# Antibody variants against a bacterial winged helix protein

The target is a bacterial winged helix DNA-binding domain-containing protein.

Target sequence: MVKTRPAFNPIVHPAHRLQICSFLAGVKEGEFRPLREELGVSDSVLSKQLRILEEAGYVALRKAPVAGKGRVRTWITLTRPGKRALESHIAALHRMTRGALPVA

Starting antibody Fv, with each chain numbered sequentially: VH: QVQLVQSGAEVKKPGASVKVSCKASGYTFKFIYINWMRQAPGQGLEWMGWIKRLDRGTTYADKFQGRVTFTLDTSISTAYMELSRLRSDDTAVYYCARSLWLMLNPHYWGQGTLVTVSS VL: DVVMTQSPLSLPVTLGQPASISCRSSQSLLDKLGNTLLHWYLQKPGQSPQLLIYLVSERASGVPDRFSGSGSGTDFTLKISRVEAEDVGVYYCMQAVQPPHTFGQGTKLEIK

Here is the predicted structure of the unmutated complex.
């Protein structure tokens, strides 16, 4: 239970990005549209947040064409650094709030 | 897209219980809460409480404590609200709504279930 | 309990004109993580409530940019820059900082 050292992370902390990382930690790979729908945000909001996470090295984006169509699907994974950043940040939040987070 | 489908309208007598179901399509994430609200005819919205997907932890508004129970059956992506010892002032449309972990912002709402309590 | 007070409770507006709805809370809606848990809903006639604005100022998916939210601490405002016929309904603010979560009384917006 003490494998993760608490470390507050300002990249992961904002509500959209923390929610995105938490989503991605629960799946092997997420697709852009289902993720956007789960969050209830616009395409532009999700794209902006993913760019910030990608620039920090916390997510990786993979684009793949849809067969027989002119559009591209975007797939997102939480990187190993992203997973570590999320875990250490959640540990810092638990310490900061004395375990009073709304999430279990 | 994501939808919450609730069970149909119910007519009950005072003293009875009612159990409303709320089935979610695409229910795959563990960091969500299922909220229950109600709205009496011509009135505003009232939060009754929630149940957490992750650990089934519940919070009930004090007004309903002791009369309401929330449960989840994750194998069929369905949440339940049971309200006992019904009174005429429990007549309302009951809503389930899903909120996300941090924002606590019920975004996807069920269609509502009218529960009428009359003699 | 956190009391949420909306004004006005009835808001007749001329089509195409701006509208503004105030929401006041009896205590700060800032949580321990630095988020202000104030949300706005529209309930159109005969429908379930729909989320318009969350976290004071963030527009939910599909919500037109003529809707905007602002405020801090205990005072919050929803603005509609140009009211359209589809905007008719009852608007609610909601706090989620402290159980029981509470809604304002509602503001009924009507076209005059």
């Amino acid at each position: 239970m003490v494998k993760t050292r608490p470390a507050f992370n300002p990249i992961v902390h904002p509500a959209h990005r923390l929610q995105i990382c938490s989503f991605l930690a629960g799946v092997k790979e997420g697709e852009f549209r289902p993720l956007r729908e789960e969050l209830g945000v616009s395409d532009s909001v999700l794209s902006k947040q993913l760019r910030i996470l990608e620039e920090a090295g916390y997510v990786a984006l993979r684009k793949a064409p849809v067969a027989g169509k002119g559009r591209v699907r975007t797939w997102i994974t939480l990187t190993r650094p992203g997973k570590r950043a999320l875990e250490s940040h959640i540990a810092a939040l638990h310490r900061m709030t004395r375990g009073a987070l709304p999430v279990a | 897209q994501v939808q919450l489908v609730q069970s149909g309208a119910e007519v009950k007598k005072p003293g009875a219980s009612v159990k409303v179901s709320c089935k979610a399509s695409g229910y795959t994430f563990k960091f969500i809460y299922i909220n229950w609200m109600r709205q009496a005819p011509g009135q505003g919205l009232e939060w009754m409480g929630w149940i957490k997907r992750l650990d089934r932890g519940t919070t009930y508004a004090d007004k309903f404590q002791g009369r309401v129970t929330f449960t989840l059956d994750t194998s069929i992506s369905t949440a339940y609200m049971e309200l006992s010892r019904l009174r005429s002032d429990d007549t309302a449309v009951y809503y389930c709504a899903r909120s996300l972990w941090l924002m606590l912002n019920p975004h996807y709402w069920g269609q509502g279930t009218l529960v009428t309590v009359s003699s | 309990d956190v009391v949420m007070t909306q004004s006005p409770l009835s808001l007749p507006v001329t089509l195409g004109q701006p509208a503004s709805i105030s929401c006041r809370s009896s205590q700060s809606l800032l949580d321990k993580l630095g988020n202000t848990l104030l949300h706005w809903y529209l309930q159109k006639p005969g429908q379930s409530p729909q989320l318009l604005i969350y976290l004071v100022s963030e527009r939910a998916s599909g919500v037109p940019d003529r809707f905007s939210g602002s405020g801090s601490g205990t005072d919050f405002t929803l603005k509609i820059s140009r009211v359209e016929a589809e905007d008719v309904g009852v608007y609610y603010c909601m706090q989620a900082v402290q159980p029981p979560h509470t809604f304002g009384q509602g503001t009924k917006l009507e076209i005059k």

Every structure and effect on binding described here is a computational prediction, not a measurement.

## CDR-L2 and the flanking loops

Round 1 tests heavy Thr28→His/light Ser61→Asp, and this binder is predicted to stick to the target better than the starting design. Light Ser61 hydrogen-bonds to target Arg36, whereas the negatively charged aspartate forms a salt bridge there, keeping the backbone bond to target Gly40. Neither residue at heavy 28 makes a steady contact, but the paired change does not show which substitution helps. The variant becomes the reference, on which further rounds build until another improves on it.

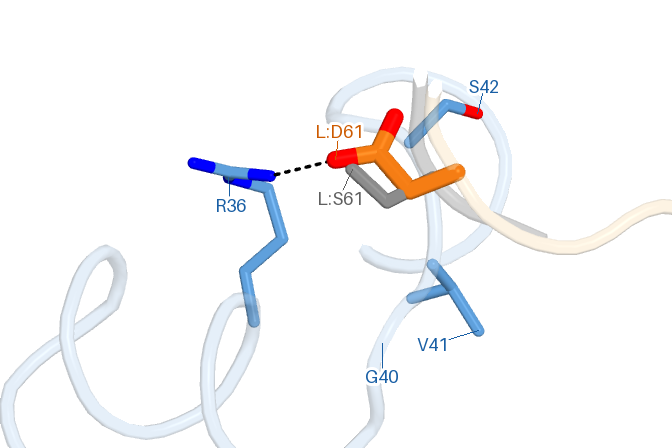
Light Ser61→Asp, with the old side chain gray, the new one orange, and target Arg36, Gly40, Val41 and Ser42 blue. Throughout, dashed lines are the polar contacts of just the one model drawn; the discussion ignores those that don't recur across predictions.

In round 2, heavy Ile32→Thr/heavy Tyr108→Phe/light Lys32→Asp is a far worse predicted binder than the reference. The variant cannot be placed reliably on the target, so its contacts are unknown. Phenylalanine lacks the hydroxyl with which heavy Tyr108 can bond to the target Glu37 backbone, and aspartate lacks the long chain that light Lys32 rests against target Thr97. Either loss may matter, as may replacing heavy Ile32, despite its lack of steady contacts.

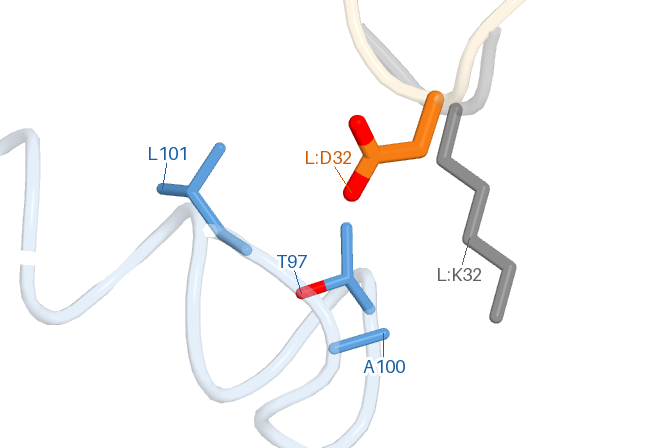
Light Lys32→Asp, overlaid on the reference pose near target Thr97, Ala100 and Leu101.

Round 3 sets light Glu58→His/light Asp61→Trp against the reference, and predicted binding is indistinguishable. Histidine lies against target His16, which glutamate only grazes. Tryptophan trades the salt bridge for packing against target Arg36 and Gly40, while heavy Trp101 gains a hydrogen bond to target Gln19. Gains may offset losses, or these positions may simply be permissive. The reference stands.

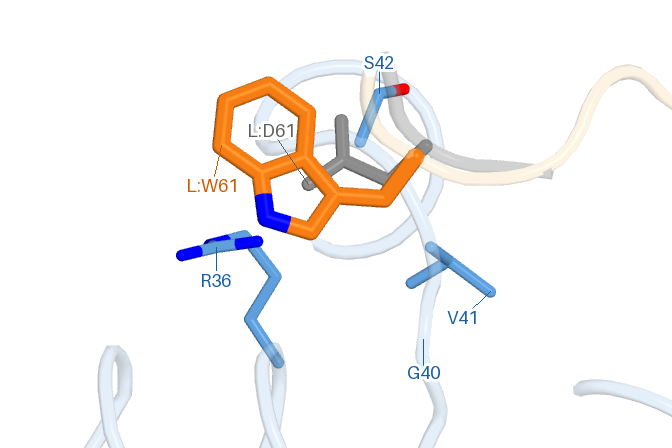
Light Asp61→Trp beside target Arg36, Gly40, Val41 and Ser42.

In round 4, the binder bearing light Asp61→Ser is expected to hold the target about as well as the reference. The salt bridge to target Arg36 disappears, the backbone bond to target Gly40 persists, and heavy Trp101 again bonds to target Gln19. The bridge therefore seems dispensable, which cautions against crediting it for round 1. Aspartate stays in the reference.

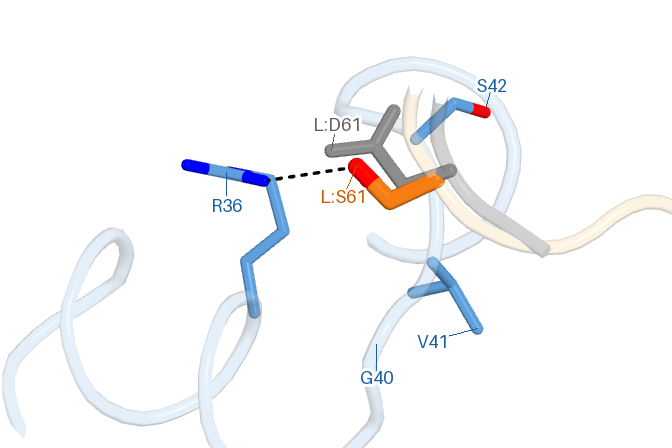
Light Asp61→Ser beside target Arg36, Gly40, Val41 and Ser42.

## The hydrophobic contacts of CDR-H1 and CDR-L1

In round 5, heavy Phe29→Leu is modelled to be as good a binder as the reference. Like phenylalanine, leucine sits against target Phe23 and Glu38, suggesting that a nonpolar side chain suffices without an aromatic ring. Elsewhere, heavy Trp101 gains contact with target Leu101 and Ala104, while heavy Leu102 leaves target Gln19. Phenylalanine is retained.

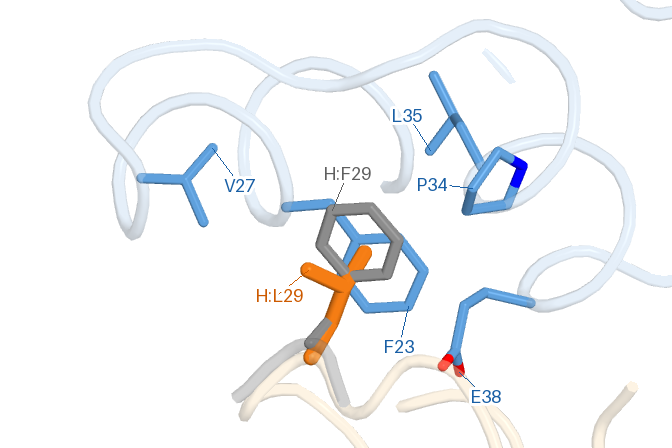
Heavy Phe29→Leu among target Phe23, Val27, Leu35 and Glu38.

Round 6 compares heavy Ile32→Tyr/heavy Leu54→Trp/light Leu33→Gln with the reference, and computed binding is far inferior. No dependable complex emerges. In the reference, light Leu33 nestles against target Leu93 and Leu101, a greasy patch that polar glutamine would probably suit poorly. However, added bulk at heavy 32, or at heavy 54 beside target Ala104, could also be responsible.

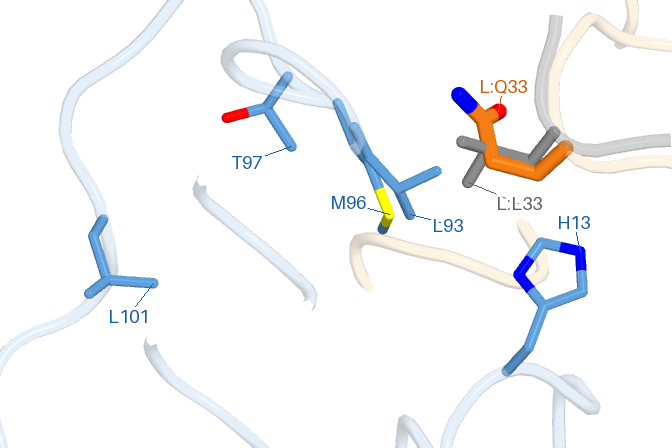
Light Leu33→Gln near target His13, Leu93, Thr97 and Leu101.

In round 7, the binder carrying heavy Leu54→Ile/light Leu33→Phe is predicted to stick less well than the reference. Phenylalanine preserves the backbone bond to target His13 and extends its packing to target His13 and Thr97. Meanwhile, heavy 54 loses target Ala104, heavy Trp101 loses target Ser22, and heavy Leu102 shifts from target Gln19 to Ala15. More contact at one position may thus come at a cost elsewhere, although neither substitution is isolated.

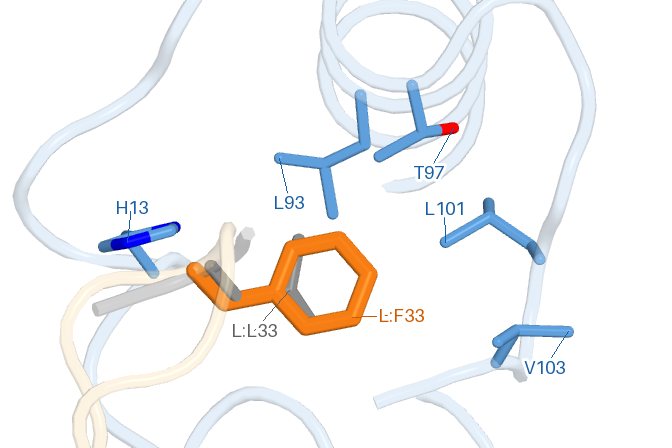
Light Leu33→Phe near target His13, Leu93, Thr97 and Leu101.

In round 8, heavy Phe31→Tyr/heavy Leu102→Gly/light Leu33→Gln is a much poorer predicted binder than the reference. Its position on the target is uncertain. Glycine removes the side chain that meets target Leu18 and Gln19, tyrosine adds a hydroxyl near target Ser22 and Ala104, and glutamine again brings polarity to the leucine patch. Lost hydrophobic packing is a plausible cause, but the blame cannot be divided.

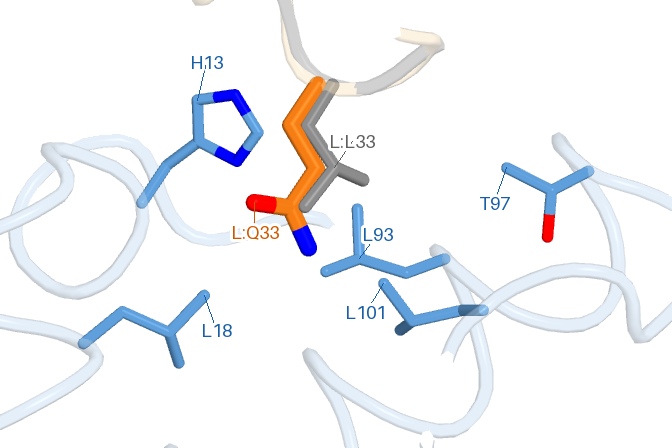
Light Leu33→Gln, overlaid on the reference pose near target His13, Leu93 and Leu101.

Round 9 sets heavy Phe29→Arg against the reference, and predicted binding is far weaker. No trustworthy arrangement is found, but this time a single substitution is responsible. Although target Glu38 offers an opposite charge, arginine presumably cannot replace the nonpolar contact with target Phe23.

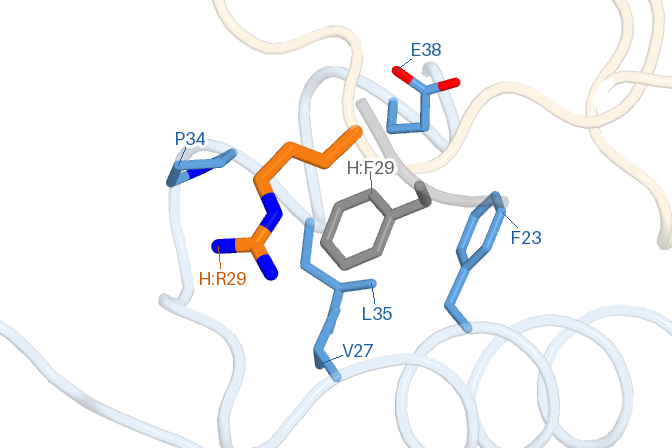
Heavy Phe29→Arg, overlaid on the reference pose near target Phe23, Leu35 and Glu38.

In round 10, the binder bearing heavy Phe29→Tyr/light Asp61→Ser is expected to stick as well as the reference. Tyrosine maintains the contacts with target Phe23 and Glu38, so the site apparently accepts a hydroxyl when the ring remains. Serine again gives up the salt bridge without evident cost. Neither substitution is carried forward.

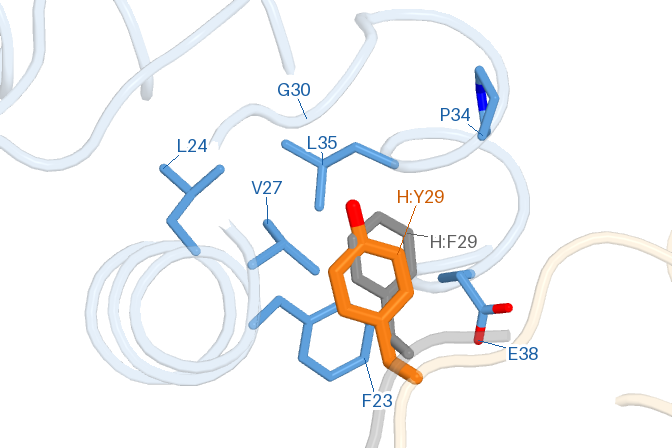
Heavy Phe29→Tyr among target Phe23, Val27, Leu35 and Glu38.

In round 11, heavy Phe31→Leu is a better predicted binder than the reference and replaces it. Phenylalanine leans on target Ser22 and Ala104, whereas leucine merely brushes Ser22. These contacts do not explain the gain, though a smaller side chain may be easier to accommodate.

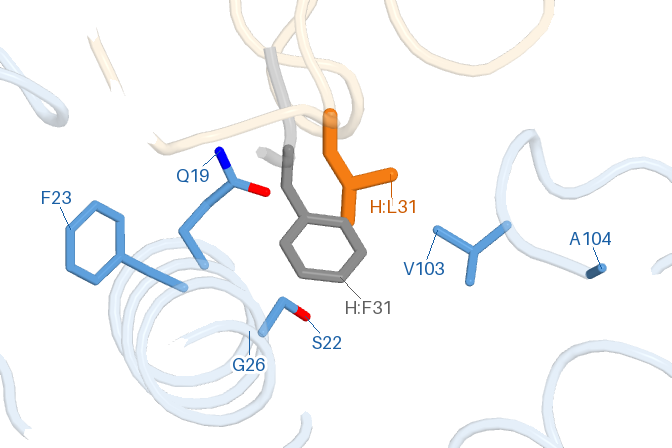
Heavy Phe31→Leu near target Ser22, Phe23, Val103 and Ala104.

Round 12 compares heavy Leu31→Asn/light Lys32→Ser with the new reference, and computed binding is inferior. Asparagine exchanges a faint contact with target Ser22 for faint ones with Pro102 and Val103. Serine only skims target Met96 and Thr97, losing lysine's packing against Thr97. Both substitutions remove nonpolar surface, which may account for the decline.

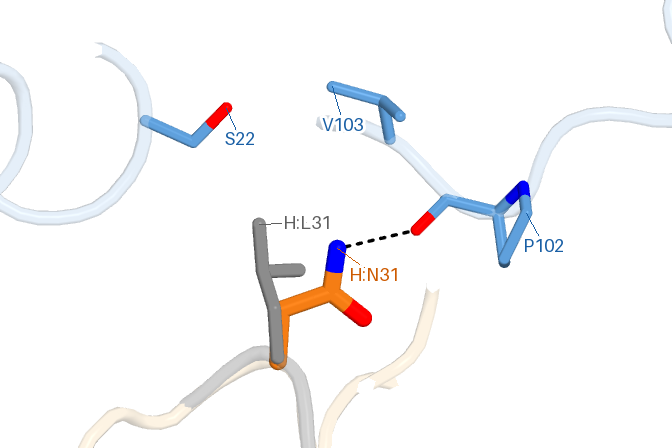
Heavy Leu31→Asn near target Ser22, Pro102 and Val103.

## CDR-H3 and the surface around target Glu38

In round 13, the binder carrying heavy Leu100→Tyr/light Asn35→Leu is predicted to stick far less well than the reference. Tyrosine keeps the contacts with target Gln19 and Leu39 and adds hydrogen bonds to the target backbone at Glu38 and Leu39. Light Leu35 meets target Ala15 more fully than asparagine does. Heavy Leu102 loses target Gln19, but the contacts otherwise offer little explanation for so large a drop.

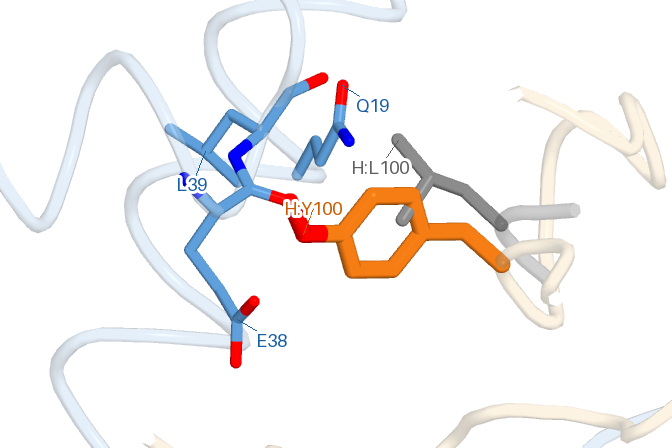
Heavy Leu100→Tyr beside target Gln19, Glu38 and Leu39.

In round 14, heavy Phe29→Tyr/heavy Leu102→Tyr is modelled to be a far worse binder than the reference. No reliable complex is obtained. Because tyrosine at heavy 29 is tolerated in round 10, albeit in a different background, suspicion falls on heavy 102. A large ring may not fit where leucine meets target Leu18 and Gln19.

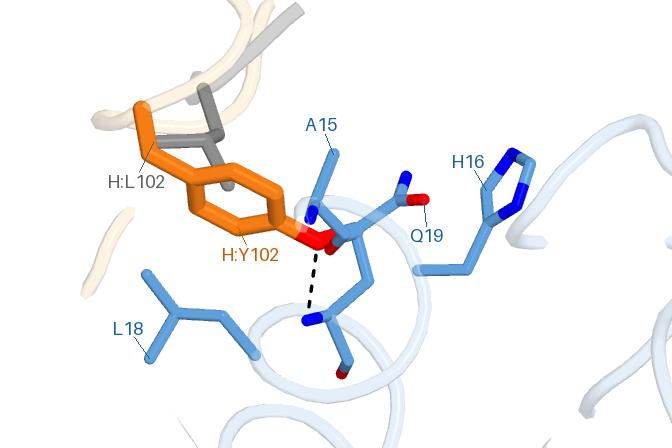
Heavy Leu102→Tyr beside target Ala15, His16, Leu18 and Gln19.

Round 15 sets heavy Phe29→Asn/heavy Tyr108→Leu/light Asp61→Ile against the reference, and predicted binding is far inferior. Asparagine hydrogen-bonds to target Glu38 but abandons Ser22 and Phe23. Leucine loses the bond to the target Glu37 backbone, and isoleucine replaces the salt bridge to target Arg36 with packing. Given the earlier tolerance at light 61, the heavy substitutions are the likelier causes.

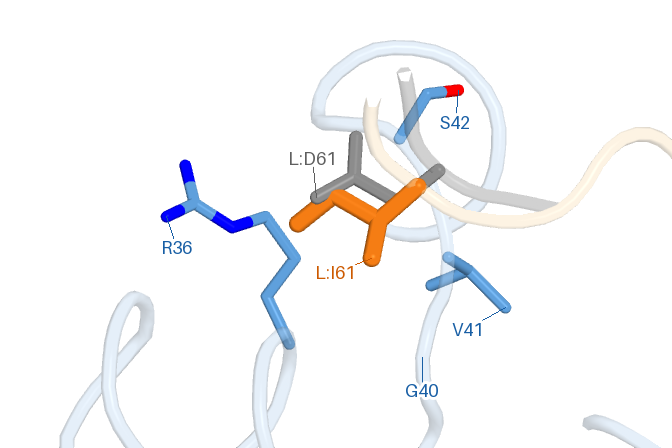
Light Asp61→Ile beside target Arg36, Gly40, Val41 and Ser42.

In round 16, the binder bearing heavy His28→Thr/heavy Met103→Thr/heavy His107→Tyr is predicted to stick better than the reference and takes its place. Heavy His107 only grazes target Glu38, Leu39 and Gly40, while tyrosine lies against them and bonds to the Glu38 backbone. The restored heavy Thr28 also bonds to target Glu38, through its own backbone. Conversely, heavy Thr103 gives up methionine's packing against target Ala15 and His16, and light Asp61 loses its backbone bond to target Gly40. A closer fit around target Glu38 may outweigh these losses, but no single substitution can be credited.

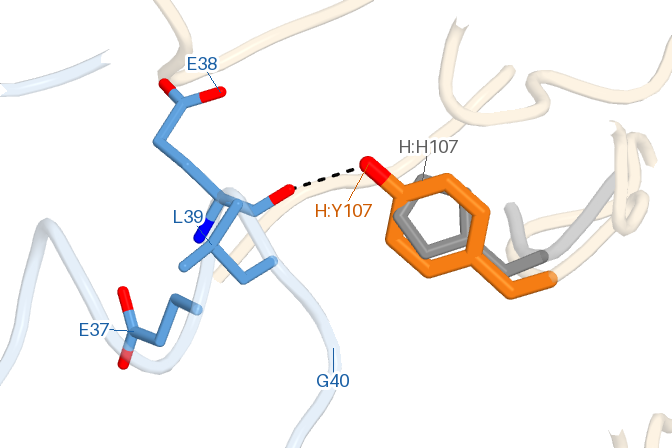
Heavy His107→Tyr beside target Glu37, Glu38, Leu39 and Gly40.

## The whole interface

The round 16 variant is the best of the series, with far better predicted binding than the starting design. It differs from the start by heavy Phe31→Leu/heavy Met103→Thr/heavy His107→Tyr/light Ser61→Asp.

Final sequence: VH: QVQLVQSGAEVKKPGASVKVSCKASGYTFKLIYINWMRQAPGQGLEWMGWIKRLDRGTTYADKFQGRVTFTLDTSISTAYMELSRLRSDDTAVYYCARSLWLTLNPYYWGQGTLVTVSS VL: DVVMTQSPLSLPVTLGQPASISCRSSQSLLDKLGNTLLHWYLQKPGQSPQLLIYLVSERADGVPDRFSGSGSGTDFTLKISRVEAEDVGVYYCMQAVQPPHTFGQGTKLEIK

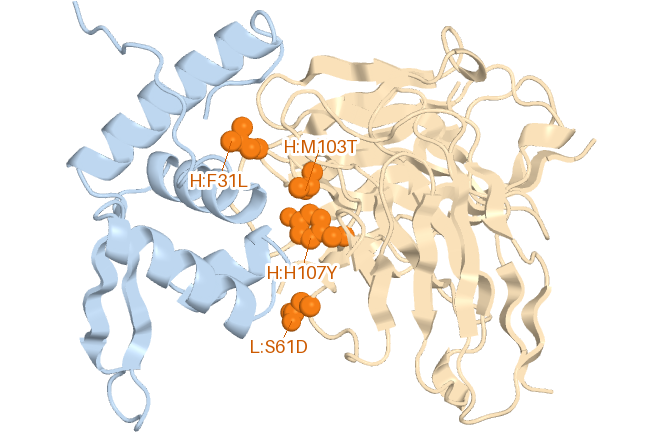
The final complex, with the target pale blue, the binder pale orange, and side chains that differ from the start as orange spheres.

The predictions favor a hydrophobic centre of well-matched size. Heavy Leu100, Trp101 and Leu102 cover the target around Leu18, Gln19 and Ser22, while light Leu33 meets target Leu93 and Leu101. Heavy 29 appears to need nonpolar surface against target Phe23, from phenylalanine, leucine or tyrosine, and heavy 31 does better with leucine than phenylalanine.

Around this centre, the favored design pairs heavy Arg98 with target Glu38 and bonds heavy Tyr107 and Tyr108 to the target backbone at Glu38 and Glu37. Light Tyr54 bonds to target His16, and light Lys32 rests against target Thr97. Light 61 is permissive, accepting aspartate, serine or, alongside light His58, tryptophan.

The predictions most clearly disfavor arginine at heavy 29. With less certainty, since the evidence comes from combined substitutions, they also argue against tyrosine at heavy 100, glycine or tyrosine at heavy 102, glutamine or phenylalanine at light 33, short polar residues at light 32, and replacing heavy Tyr108.